Q: What is the target, and where does the binder sit?

A: It is a leucine-responsive regulatory protein from the Bacteroidota/Chlorobiota group. The site is an exposed strand edge and the helix beside it.

Q: The target sequence is: MFQTQPYYMDLKDKMILSIIQEDSTYSVKEIAEKIGLTFTPTYERIKQLEKQGIIEKYVGLLNREKLGLNIVVYCNVRLKEQSQKVLETFEKNIGKHDEVQEIISLSGEYDYMLKIIAKDINSYNEFAVNIISNIPNIGQYHSSIVLHEVKKSTKFKIDLG

The starting minibinder, 74 residues long, is: GESEALKKNRKMLKAFAEIYEKYKKMEESDDDDENKKKLLRLSLFFDKETGEAYVIYRTEDKDGDETEKVIYAN

Modelled complex:
């Protein structure tokens, strides 16, 4: 019985993904040369990977410290109650703030982990006081400041076989 | 009007910032002060219902000895 739903990727598709996730500024011609194909089949493979959503989007990665965004805080949040409506309300309310880069629903003692980016520690404190503490159904929060980012990678392991 | 719990939150956030700034300045200094310490952890906890609030931080001295301290809002 054949699997009819998996995204099929051959070696050439995997090689394209490996190249693009490291540096997406290569031209289609450059990628074609690296994988041993001509332009047209390489272009078509890239477009199919995009259509399938395997390549989700293209973004530039920015250096936050050169932008003056020097503070990263991970904030664990426990709500007073965990009904679906309360969870959705929290997600909507916190999700509109650009300071919040990640909202992750957790199993365990906390309901969410937030990644918060701020200019400085006082800006973080203003966000904690004015926004986090005032969101409906906030019960507890535990904030840990990031002291050092040892590894920060967007790469996925791609098994080339 | 700010609630007693929220006042404790502000007090602990102030301590949180003061501790961060102290050790950040210490890290950026080229001084070979015997009392120079490295910040290893800094966390703040707040419970809005009970008003419990505290800051925990851990430092390491030049010999590698770690100290953990807790500052309570009360």

How do they meet?

A: All structures and outcomes here are predicted, not measured. The binder's first strand pairs with the target's, backbone to backbone, along target Y141, S143 and I145. Its first helix lies against target I121, Y124 and N125. Each variant is made from the best design so far, the parent, and compared with it.

Q: Should F16Y in the binder be avoided?

A: Yes, predicted binding drops. On the binder helix, F16 rests against target I121 and Y124. Tyrosine keeps those contacts and adds hydrogen bonds to target S143 and I145, but these may not repay the cost of burying its hydroxyl.

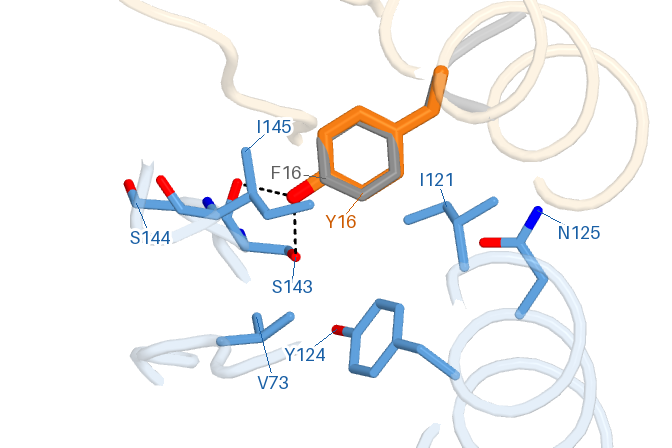
F16Y near target I121, Y124, S143 and I145, with the old side chain gray, the new one orange and target residues blue. In every panel, a dashed line is a polar contact in that particular model; the text goes by what most predictions agree on, which may be fewer bonds.

Q: Is L44R a tighter or looser binder than the parent?

A: Looser, by prediction. Either strand residue touches target Y141 and pairs with the backbone of target S143, but binder N9 stops nestling against Y141. A charged side chain probably suits this aromatic neighborhood less than leucine does.

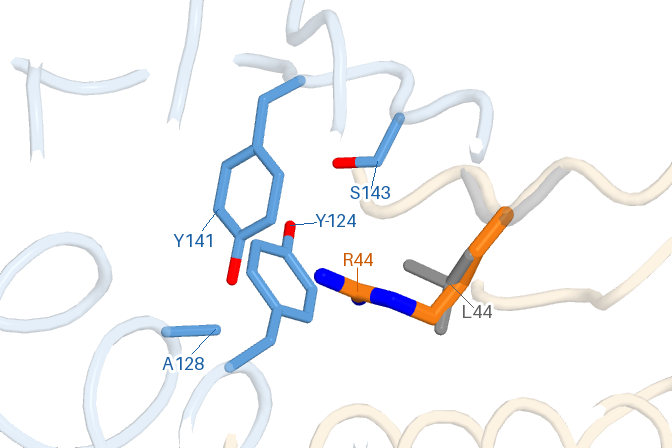
L44R beside target Y124, Y141 and S143.

Q: What's the binding verdict on E49P?

A: Indifferent: no real predicted change. In a binder loop, E49 only grazes target G139, while proline settles against G139 and target K80. The added contact brings no clear benefit, so the parent stays.

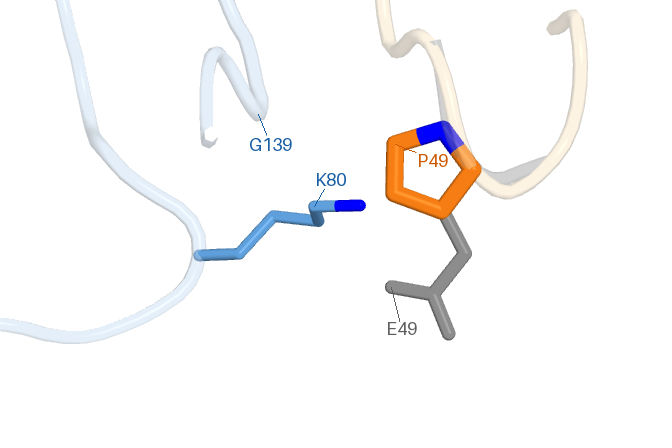
E49P with target K80 and G139.

Q: What does A17Y do to predicted binding?

A: Decline. The small helix residue A17 meets target I121. Tyrosine also reaches target N122, but binder E21 loses its contact with I121, suggesting that the ring crowds this patch.

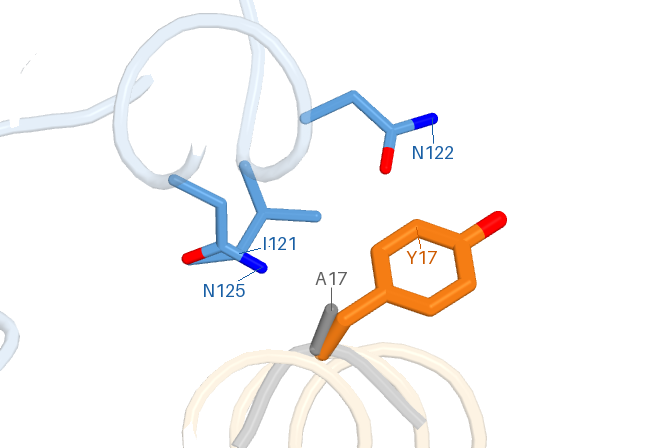
A17Y near target I121, N122 and N125.

Q: Should L13I be avoided?

A: Not necessarily; it's predicted to be neutral, and is not kept. Both helix residues touch target N125 and A128. Isoleucine adds target V129 but gives up a backbone hydrogen bond to N125, and binder K48 loses its bond to target S133. Gains and losses may cancel.

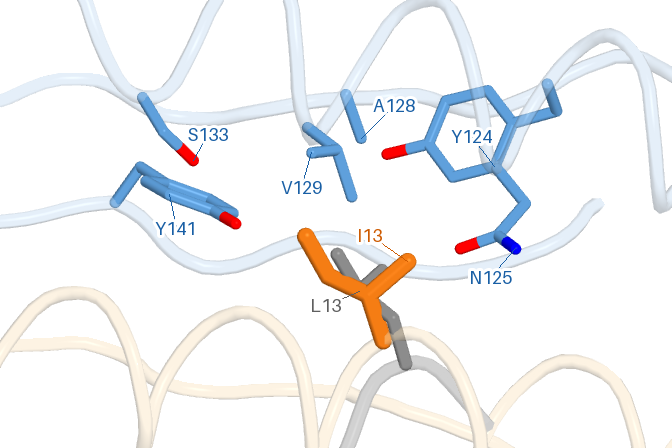
L13I among target N125, A128 and V129.

Q: Does L40F/K48D bind more tightly or more loosely than the parent?

A: More loosely, in the model. Strand position 40 only skims target L147 with either residue. In the loop, D48 trades lysine's hydrogen bond to the target S133 backbone for a salt bridge with target K80, while still pairing with target G139. That may be a poor trade, but neither swap is tested alone.

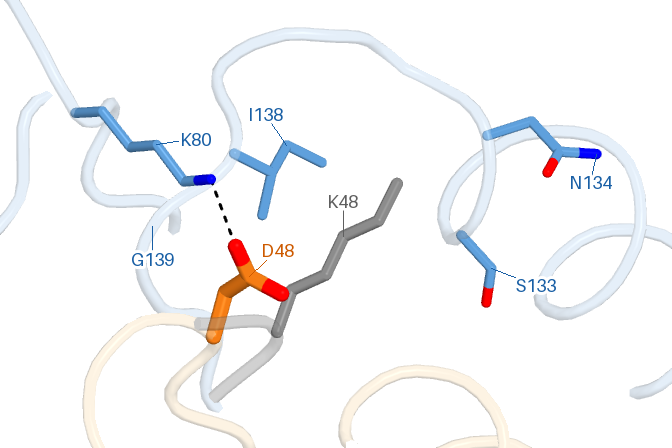
K48D with target K80, S133 and G139.

Q: What's the verdict on F46W?

A: Favorable: stronger predicted binding, so this becomes the parent. On the binder strand, F46 leans on target Y141 and pairs with its backbone. Tryptophan does the same and also reaches target S133, so its larger ring probably fills the space between the target's strand and helix better.

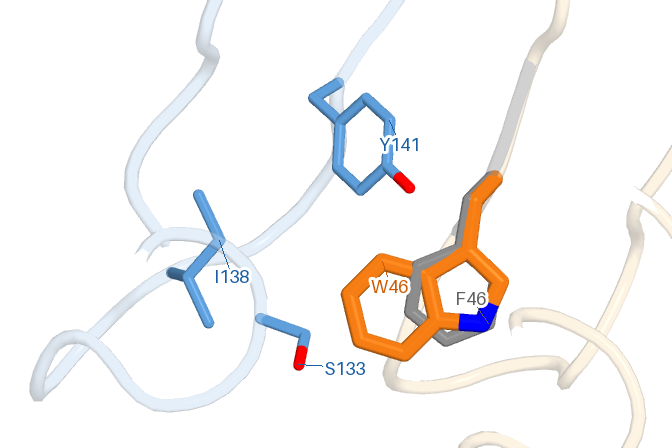
F46W beside target S133, I138 and Y141.

Q: Describe the predicted effect of G1S.

A: None. Neither residue at the binder's N-terminus makes lasting contact with the target, and glycine stays.

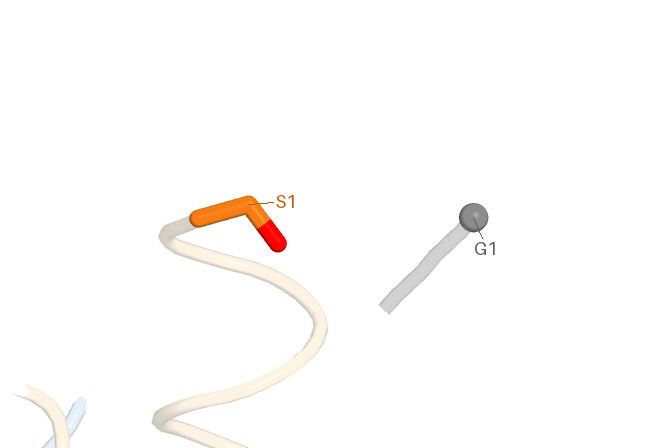
G1S, with the old binder laid onto the new pose and no target residue close enough to draw.

Q: Should R10Y/L39Y be avoided?

A: Yes, modelled binding falls. Helix position 10 touches target V129 either way, while on the strand Y39 keeps little of leucine's contact with target L147. Binder Y23 picks up L147 and F16 reaches target I145, but binder E21 and K48 slip off target I121 and I138, respectively. The loss cannot be assigned to either swap.

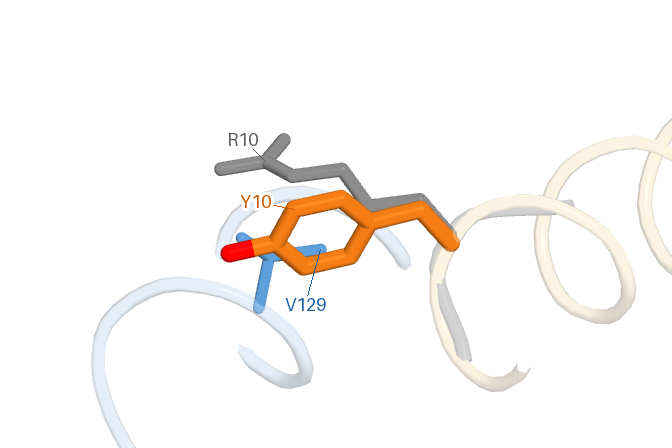
R10Y next to target V129.

Q: Is E27L tighter or looser than the parent?

A: Neither; predicted affinity is about the same, so the parent stands. On the helix, E27 merely brushes target H148, and leucine finds no stable partner. The position seems too peripheral for a hydrophobic side chain to help.

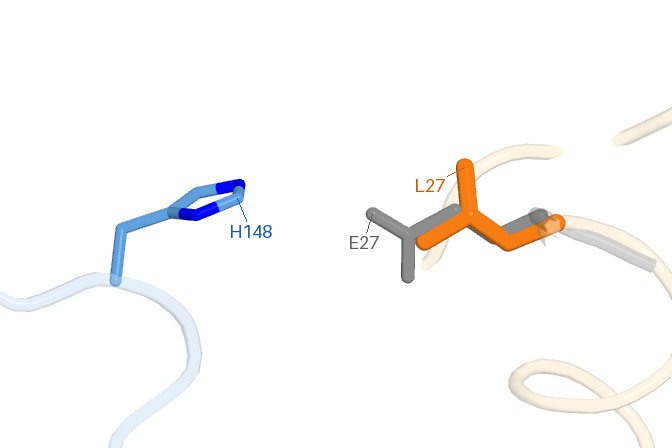
E27L near target H148.

Q: What's the verdict on E21Y/W46I?

A: Unfavorable: far weaker predicted binding. On the helix, Y21 loses glutamate's contact with target I121. I46 keeps the strand pairing but no longer reaches target S133, and binder N9 and L44 both lose their hold on target Y141. Removing the large ring plausibly loosens that cluster, though E21Y may share the blame.

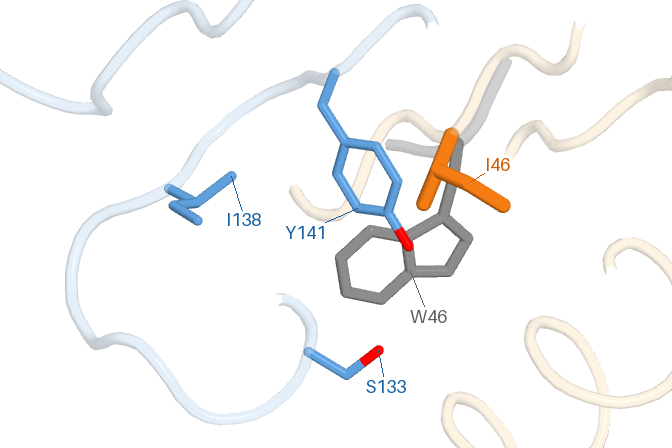
W46I with target S133, I138 and Y141.

Q: What verdict describes the predicted binding consequence of L6A/F45I?

A: Decline. On the helix, alanine loses leucine's faint contact with target S133. On the strand, F45 spans target Q140 and H142, whereas isoleucine covers only H142. Binder R10 also leaves target V129, while binder S43 and E49 gain contacts. The missing ring may matter, but its effect is not isolated.

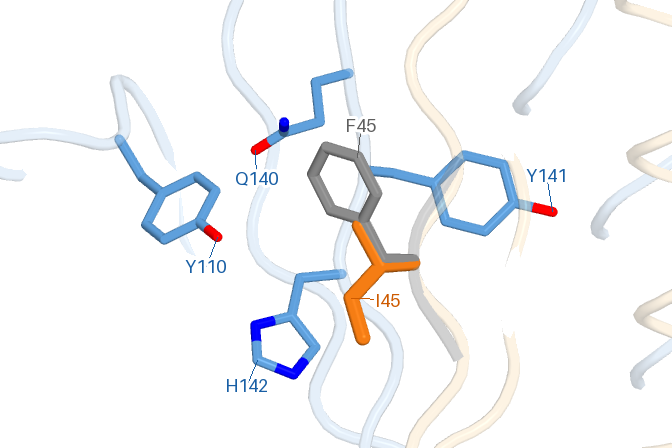
F45I near target Y110, Q140 and H142.

Q: Should L42Y/S43Q be avoided?

A: Yes, computed binding drops sharply. Y42 preserves leucine's backbone pairing and side-chain contact with target I145. Its strand neighbor Q43 keeps serine's contact with target S144, adds a hydrogen bond there and reaches target H142. These contacts do not explain the drop.

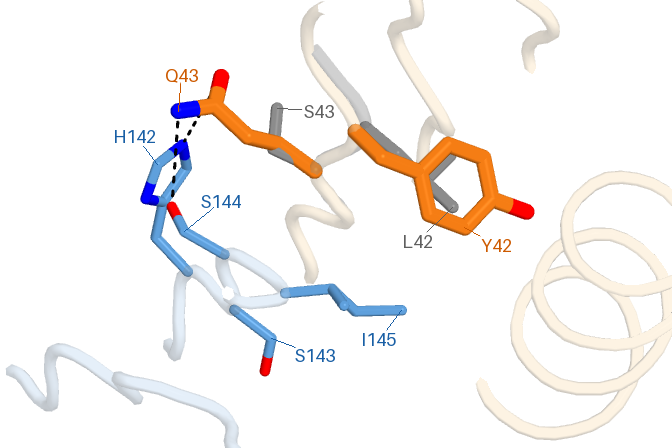
L42Y/S43Q along target H142, S143, S144 and I145.

Q: Relative to the parent, is F45Y tighter or looser?

A: Neither; expected affinity roughly matches, and F45 stays. Both rings lie across target Q140 and H142, and binder S43 gains contact with H142. The site appears to tolerate the hydroxyl without rewarding it.

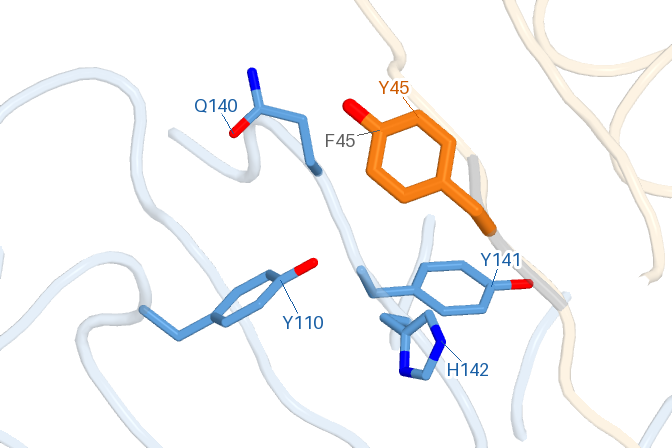
F45Y near target Y110, Q140 and H142.

Q: What's the verdict on L13H/R41A?

A: Favorable: stronger predicted binding, and both swaps join the parent. On the helix, H13 keeps leucine's backbone hydrogen bond to target N125 and adds side-chain bonds to N125 and target Y141. Its packing shifts from target A128 to V129 and Y141, while binder N9 sits less closely against Y141. Strand position 41 hardly reaches target L147 with either residue. Histidine bridging the target's helix and strand is a plausible cause, but R41A could contribute.

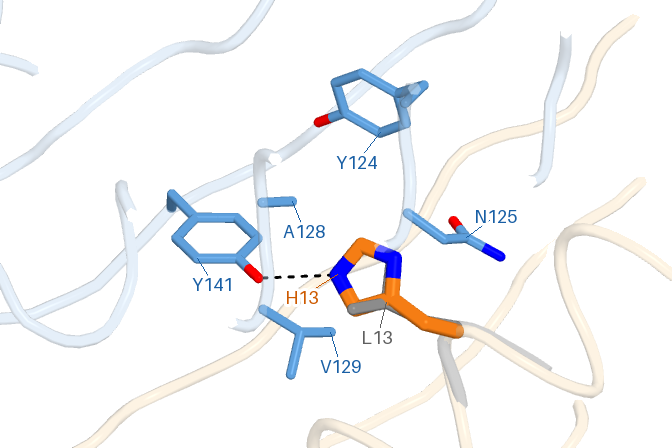
L13H among target N125, A128, V129 and Y141.

Q: What is the predicted effect of N35D?

A: None. This binder loop position has no persistent target contact before or after, and the swap is not carried forward.

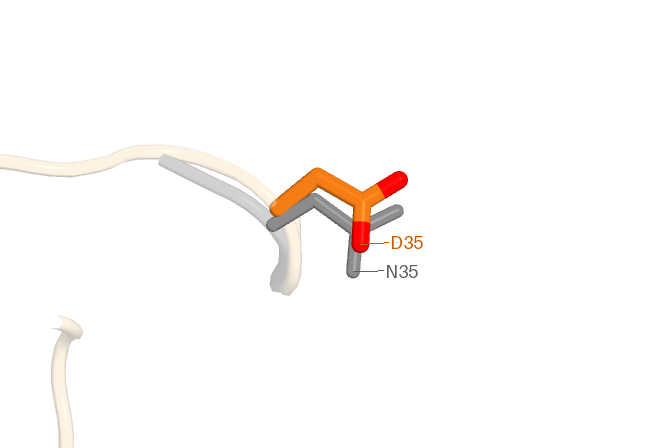
N35D, with no target residue close enough to draw.

Q: Which design is best overall?

A: The one carrying L13H/R41A/F46W, which is predicted to bind better than the start and has a confidently modelled interface.

Its sequence is: GESEALKKNRKMHKAFAEIYEKYKKMEESDDDDENKKKLLALSLFWDKETGEAYVIYRTEDKDGDETEKVIYAN

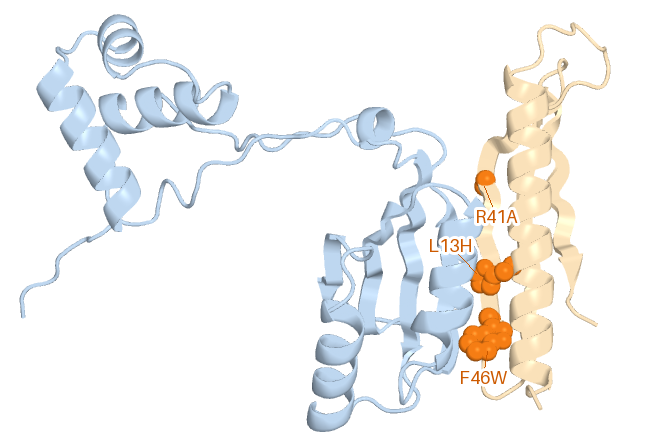
The final complex, with the target pale blue, the binder pale orange and the L13H/R41A/F46W side chains as orange spheres.

Q: What does this target want from a binder?

A: The predictions favor a paired strand backed by a closely fitted helix. Binder L42, L44, W46 and K48 make the backbone bonds to target I145, S143, Y141 and G139. Along that stretch, the preferred side chains are leucine at 44, an aromatic ring such as phenylalanine or tyrosine at 45, and tryptophan at 46, the only gain traced to a single swap.

On the binder helix, they favor a nonpolar ring at 16 and a small residue at 17, with Y20 and E21 helping to cover target I121. Position 13 accepts leucine or isoleucine, but the best design has a hydrogen-bonding histidine there, together with A41.

They disfavor a hydroxyl on the ring at 16, tyrosine's bulk at 17 and arginine at 44. E21Y/W46I and L42Y/S43Q bring the largest predicted losses, and L40F/K48D, R10Y/L39Y and L6A/F45I also lose ground, each judged only as a pair. The swaps at 1, 27, 35 and 49 matter little. An extra hydrogen bond or salt bridge does not by itself mean stronger predicted binding at this site.